The target is the DUF6471 domain-containing protein from Noviherbaspirillum denitrificans.

Target sequence: MDWGGEARRILKTEMQALSWGYRDLSEHLGILGVEMDPPAINRRINRGNFSAAFLLMCLKAMRLRIDVVPEGSAPKRRAEREKPIDALESVIEIWGTKAR

Starting nanobody, numbered sequentially along the chain: QVQLVETGGGLVQPGGSLRLSCAASGFNFKSGAYGWARQVPGKGLEWVSYILYNGKSGYQDSVKGRFTISRDNAKSTVYLQMNSLKPEDTAVYYCATLVFNEETDELEKSWGQGTQVTVSS

Here is the predicted structure of the unmutated complex.
Amino acid sequence: MDWGGEARRILKTEMQALSWGYRDLSEHLGILGVEMDPPAINRRINRGNFSAAFLLMCLKAMRLRIDVVPEGSAPKRRAEREKPIDALESVIEIWGTKAR
Amino acid sequence: QVQLVETGGGLVQPGGSLRLSCAASGFNFKSGAYGWARQVPGKGLEWVSYILYNGKSGYQDSVKGRFTISRDNAKSTVYLQMNSLKPEDTAVYYCATLVFNEETDELEKSWGQGTQVTVSS
């Protein structure tokens, strides 16, 4: 099993579903406060040596989460996205509100 | 510790202009994403604008074309230039930052104390 290749495939599949390039991912990672330009993202994803934290951040930037289920579970139907991801809406969701 | 201090608020007539400043300290300013939010007393917080580490920025539709966010990394300061001000822009304006700390793998979020902007005849 090529685990690094599987992790890379997950990211590339979800980026393709959004029609995102590395520039788009770089912008949305920037909304998370992550400084990583498109060439750096390209290198990290394609080497397949990125951390689990990096994987989760990239999924969050794409407004995705991971659900863990037992092996042999029926595959979940993939939800279709109704709208492109909006950067300001991502700021609202991720940055939240001022604590009282 | 991250500290954000807003200045530049005040009373201005409709159609006027103000420039808000947000001075940042206690962290690596260049890495941060910054934003401006506003709040009318008794109402919820409303995001106005954001600016990323590379200078890319975005705006709420109601201020697009009138407000401009910018950053000066040498002065560790974020600005919000507000032109063609309307009474509806009256609010307390807050600066905020979000920085990913690669050493701790944690998102660090901080807010300023706010500065009052009043647009009235």

Every structure and binding effect here is a computational prediction, and none comes from an experiment.

## Step 1: K109Q

We begin in the binder's CDR3, where K109 rests against the target's W95, and try K109Q. Predicted binding is essentially unchanged, so the starting design remains the current lead. Glutamine hydrogen-bonds to the backbone of W95, apparently an even trade for the lysine's packing.

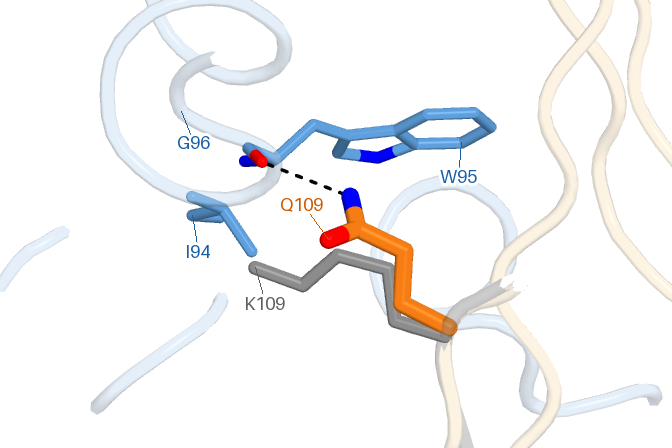
K109Q beside target I94, W95 and G96, with the old side chain gray, the new one orange and target residues blue. The close-ups each come from a single predicted structure, whose polar contacts are dashed; a bond that most other predictions lack is treated as absent in the text.

## Step 2: S31W

In CDR1, the binder's S31 hydrogen-bonds to the target's E35. With S31W, the nanobody is predicted to bind much more weakly, and we keep serine. No reliable complex emerges. Tryptophan removes the hydroxyl and may be too bulky beside this target loop.

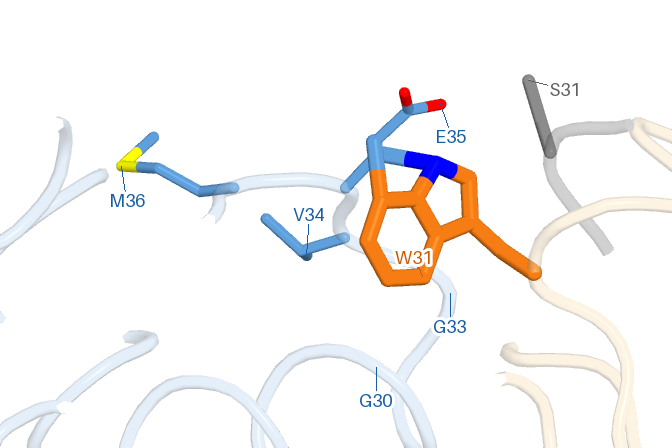
S31W near target G33, V34 and E35.

## Step 3: V99F, L107I and K109Q

Next come three CDR3 mutations: V99F, L107I and K109Q. The old V99 and L107 only graze the target's G33 and L32, respectively, while K109 lies against its W95.

This design is predicted to bind more tightly and becomes the current lead. I107 settles against L32, Q109 bonds to the W95 backbone, and F99 still only grazes G33. The binder's L45 loses contact with target T97. Better hydrophobic packing at 107 is a plausible contributor, but we cannot divide the credit, beyond noting that K109Q alone was neutral.

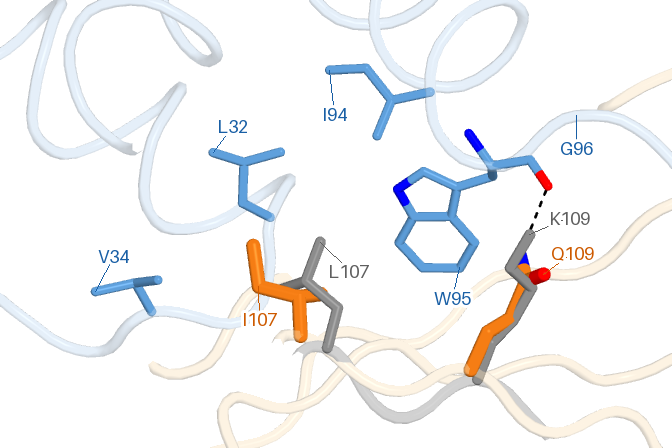
K109Q and L107I with target L32, V34 and W95.

## Step 4: L52F

The binder's L52, in CDR2, sits against E27 and I31 on a target helix. L52F swaps it for an aromatic ring. Predicted binding is far weaker, and leucine stays. The model cannot place this variant with confidence; perhaps a rigid ring does not fit where leucine does.

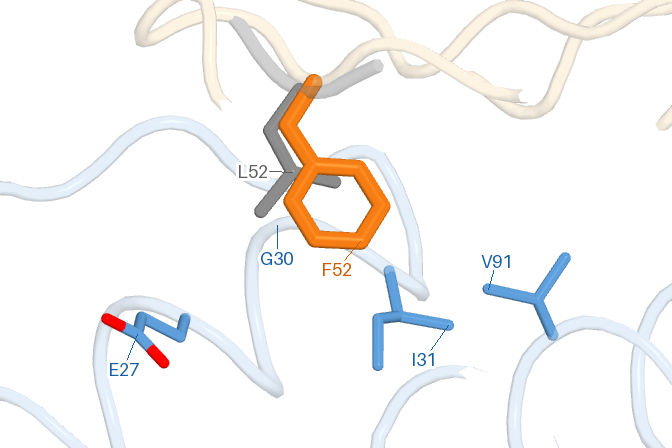
L52F facing target E27, G30 and I31.

## Step 5: Y50W, Y53L and F99R

Now we combine Y50W and Y53L in CDR2 with F99R in CDR3. Y50 covers the target's A87, L88 and V91. Y53 hydrogen-bonds to target S26 and the M36 backbone and leans on G30 and E35, while F99 brushes target G33.

The combination is predicted to bind much more weakly and is dropped. It yields no dependable structure. Disturbing two well-connected tyrosines could explain that, though no single mutation can be blamed.

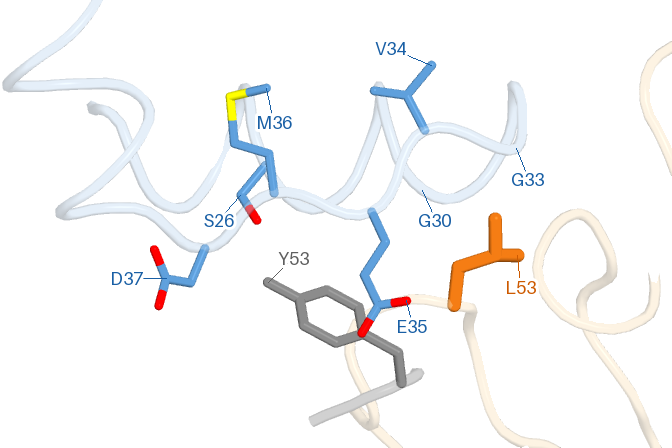
Y53L among target S26, G30, E35 and M36.

## Step 6: A33V, L52M and I107L

This step makes A33V in CDR1, L52M in CDR2 and I107L in CDR3. On the target, A33 touches W95, L52 touches E27 and I31, and I107 touches L32.

Much weaker binding is predicted, so the current lead stands. The binding position becomes uncertain. All three swaps preserve hydrophobicity, which suggests that shape matters at one or more of these sites.

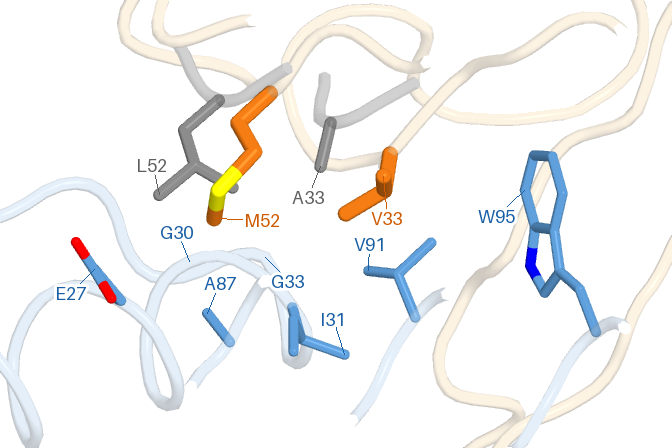
A33V and L52M near target E27, I31 and W95.

## Step 7: Y53W

We return to the binder's Y53, with its hydrogen bonds to target S26 and M36 and its packing against G30 and E35. Y53W is predicted to bind more tightly, and we carry it forward.

Tryptophan gives up those hydrogen bonds and lies along the target loop at E35, M36 and D37. The binder's S31 also recovers its hydrogen bond to E35. Broad coverage of this loop seems to be worth more than the tyrosine's polar contacts.

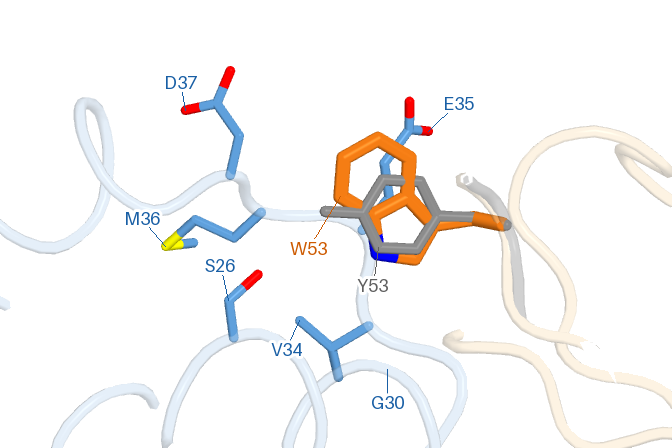
Y53W with target S26, E35, M36 and D37.

## Step 8: S31T, F100Y and I107L

Here we try S31T, F100Y and I107L. S31 bonds to the target's E35, and I107 meets its L32. F100, in CDR3, makes a backbone-to-backbone hydrogen bond with target G33 and nestles against V34 and M57.

The variant is predicted to bind more weakly, and we set it aside. T31 only skims G33 and E35, and Y100 only skims G33. L107 still packs against L32, and the binder's Y50 gains a hydrogen bond to target E27. The loosened grip on the target loop is the likely cost, though the mutations are not tested separately.

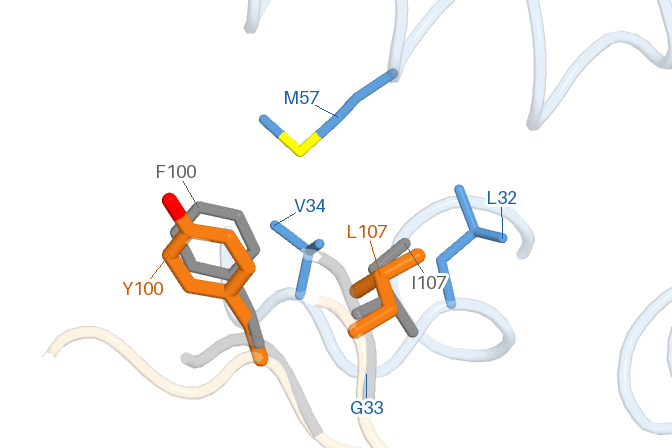
F100Y and I107L beside target L32, G33, V34 and M57.

## Step 9: W53H

W53H puts a smaller, more polar ring where the binder's tryptophan spans target E35, M36 and D37. The prediction is for far weaker binding, so tryptophan remains. Histidine reaches only E35. With tyrosine falling between the two, this position appears to reward a large aromatic surface.

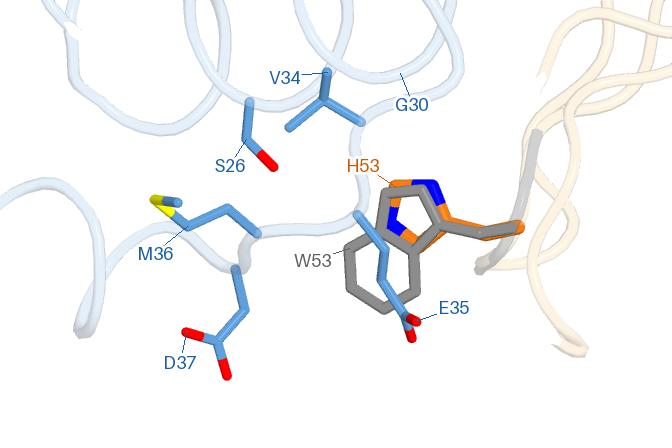
W53H alongside target E35, M36 and D37.

## Step 10: Y50R, Y59E and F99W

The next mutations are Y50R and Y59E in CDR2, plus F99W. Y50 lies over the target's A87, L88 and V91, while Y59 and F99 lightly touch its L88 and G33, respectively.

This nanobody is predicted to bind much more weakly and is not kept. It shifts on the target: R50 forms a salt bridge with E89 and lies against L88, V91 and I92, while E59 and W99 hold no stable contact. Binder L52 and K56 now reach L88, and W53 reaches target G30. However, binder S31 loses its bond to E35, A33 leaves W95, and framework W47 leaves V91. The new contacts apparently cannot repay those losses.

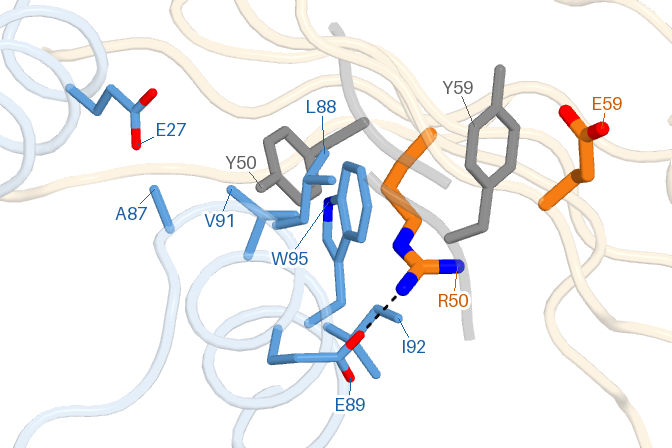
Y50R and Y59E near target L88, E89, V91 and I92.

## Step 11: L52V, L98A and F99D

We now make L52V, L98A and F99D. L52 contacts the target's E27 and I31, L98 in CDR3 contacts its L32 and W95, and F99 just brushes its G33.

Binding is predicted to be far weaker, leaving the current lead in place. No trustworthy arrangement is found. Shortening both leucines may leave hydrophobic surface uncovered, but the added negative charge could also contribute.

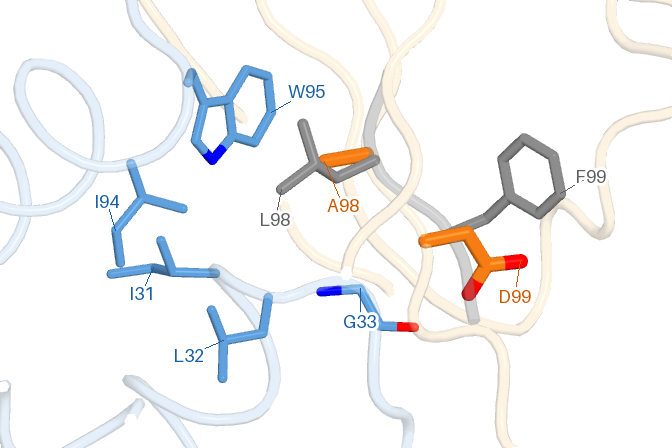
L98A and F99D, laid onto the earlier design's pose, with target L32, G33 and W95.

## Step 12: Y34R

The binder's Y34, in CDR1, has only a glancing contact with target W95. Y34R is predicted to bind more weakly, and we retain tyrosine. Arginine touches W95 just as lightly, and framework W111 gains contact with target A99. These contacts do not explain the decline.

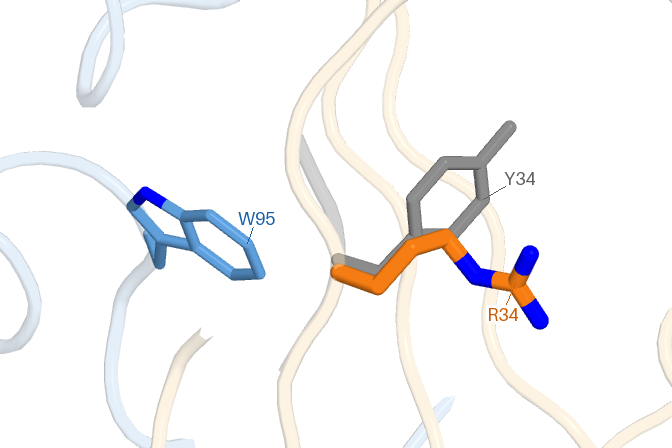
Y34R near target W95.

## Step 13: L98N

L98N places a short polar side chain where the binder's leucine meets target L32 and W95. Weaker binding is predicted, so the mutation is dropped.

Asparagine keeps W95 and hydrogen-bonds to the backbone of target I31, but loses L32. Binder Q109 adds packing on W95, and S31 trades its bond to target E35 for simple contact. The new hydrogen bond probably does not make up for uncovering L32.

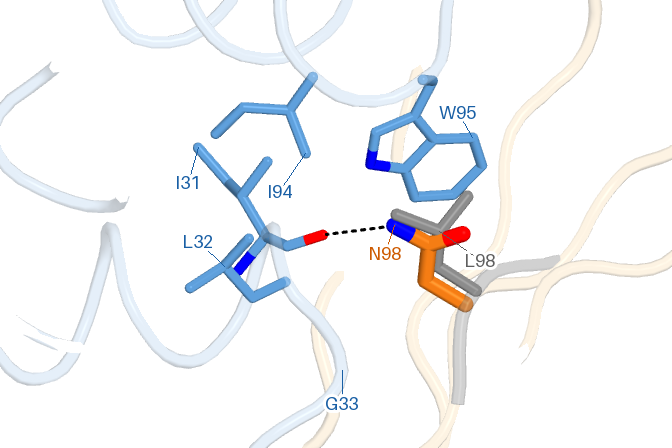
L98N with target I31, L32 and W95.

## Step 14: A96I

The binder's A96, in CDR3, also sits against target W95. Enlarged by A96I, the nanobody is predicted to bind more weakly, and alanine stays.

Isoleucine still meets W95, and binder Q109 gains packing there. But framework W47 loses its hydrogen bond to the backbone of target G96, and W111 loses target K98. The added bulk may push these neighbors out of position.

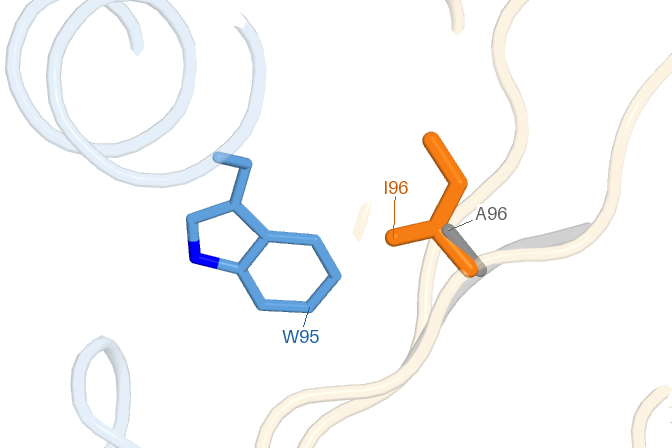
A96I against target W95.

## Step 15: G35K

G35K adds a long, charged side chain in CDR1, where the binder's glycine sits at the edge of contact with target W95. Predicted binding becomes much weaker, and we keep glycine. The complex cannot be modelled reliably, possibly because there is no room for lysine so close to W95.

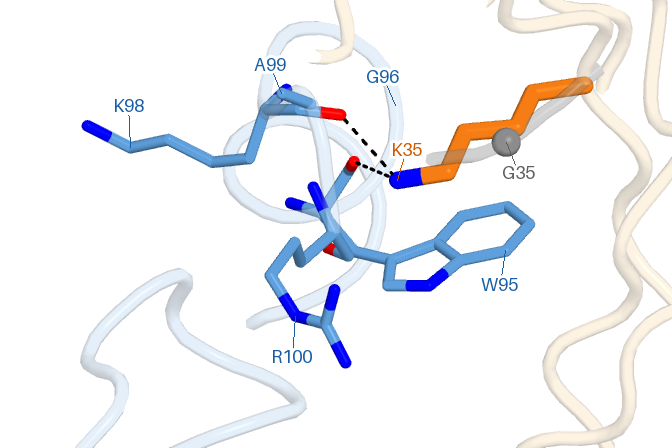
G35K near target W95, G96 and K98.

## Step 16: Y50N, W53Y and L98Q

This step joins Y50N, W53Y and L98Q. On the target, Y50 covers A87, L88 and V91, W53 covers E35 through D37, and L98 covers L32 and W95.

The result is predicted to bind far more weakly and is discarded. Its placement is uncertain. Reverting 53 undoes an earlier gain, and the two amides may suit their hydrophobic patches poorly, but we cannot separate these effects.

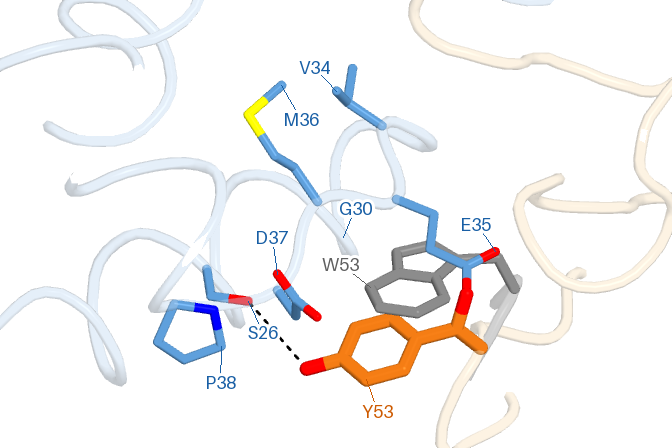
W53Y beside target S26, E35, M36 and D37.

## Step 17: L98R

L98R puts arginine in place of the binder leucine that contacts target L32 and W95. This variant is predicted to bind more tightly, and it becomes the current lead.

Arginine keeps both contacts and adds a hydrogen bond to the L32 backbone. Binder I107 now reaches target V34, Q109 packs against W95, and S31 touches E35 without its hydrogen bond. Unlike asparagine, arginine seems long enough to cover the hydrophobic patch with its carbon chain while its polar tip finds the backbone.

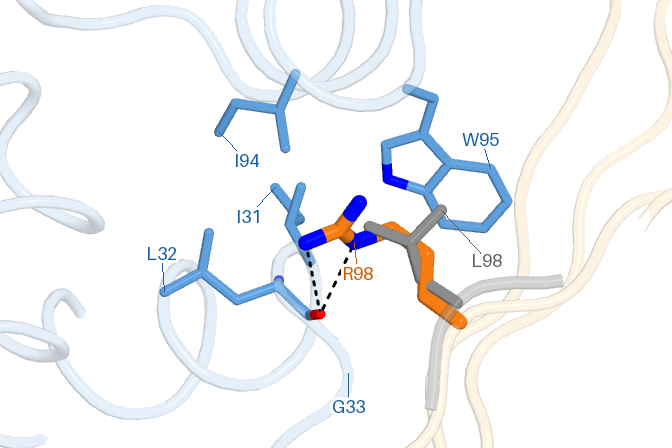
L98R with target I31, L32 and W95.

## Step 18: Y34R

With R98 in place, we try Y34R again, replacing the binder tyrosine that grazes target W95. The design is predicted to bind more weakly, so tyrosine stays. Arginine still only grazes W95, while binder S31 loses target E35 and I107 loses target V34. The effect may be indirect, with Y34 supporting the nanobody's own loops.

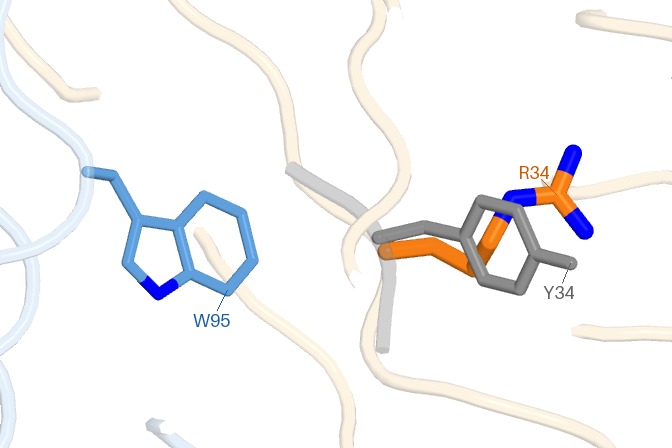
Y34R shown with target W95.

## What this target wants

The best design is the one from step 17. It carries Y53W, L98R, V99F, L107I and K109Q, and is predicted to bind much more tightly than the start, with a confidently modelled interface.

Final nanobody: QVQLVETGGGLVQPGGSLRLSCAASGFNFKSGAYGWARQVPGKGLEWVSYILWNGKSGYQDSVKGRFTISRDNAKSTVYLQMNSLKPEDTAVYYCATRFFNEETDEIEQSWGQGTQVTVSS

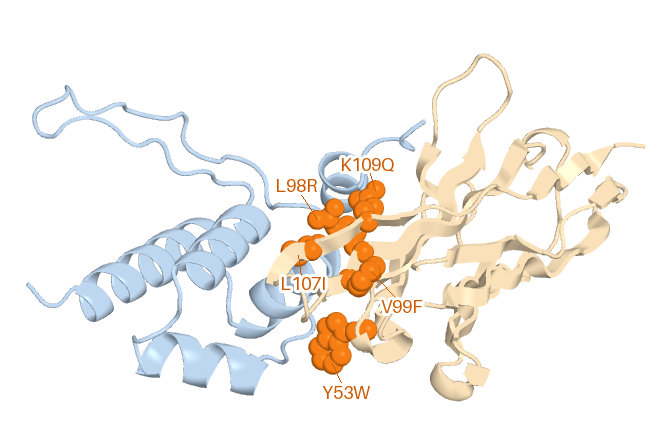
The final complex, with the target pale blue, the binder pale orange and the changed side chains as orange spheres.

The predictions favor a close fit around the target's W95. That means small binder residues at A33, G35 and A96, with W47, R98 and Q109 packing alongside. Position 98 does best with a long side chain that both covers target L32 and bonds to its backbone, while 109 accepts lysine or glutamine.

Along the target's helices, the favored designs keep binder Y50 on A87, L88 and V91, leucine at 52 against I31, and K56 in a salt bridge with E27. Framework Y94 and W111 hold the target's K98.

At the target loop from G33 to D37, the predictions favor a broad tryptophan at binder position 53, a small serine at 31, the backbone hydrogen bond from F100, and hydrophobic packing from I107.

They argue against extra bulk at binder positions 31, 35, 52 and 96, histidine at 53, asparagine at 98 and arginine at 34. New hydrogen bonds look most useful when the packing around them is preserved.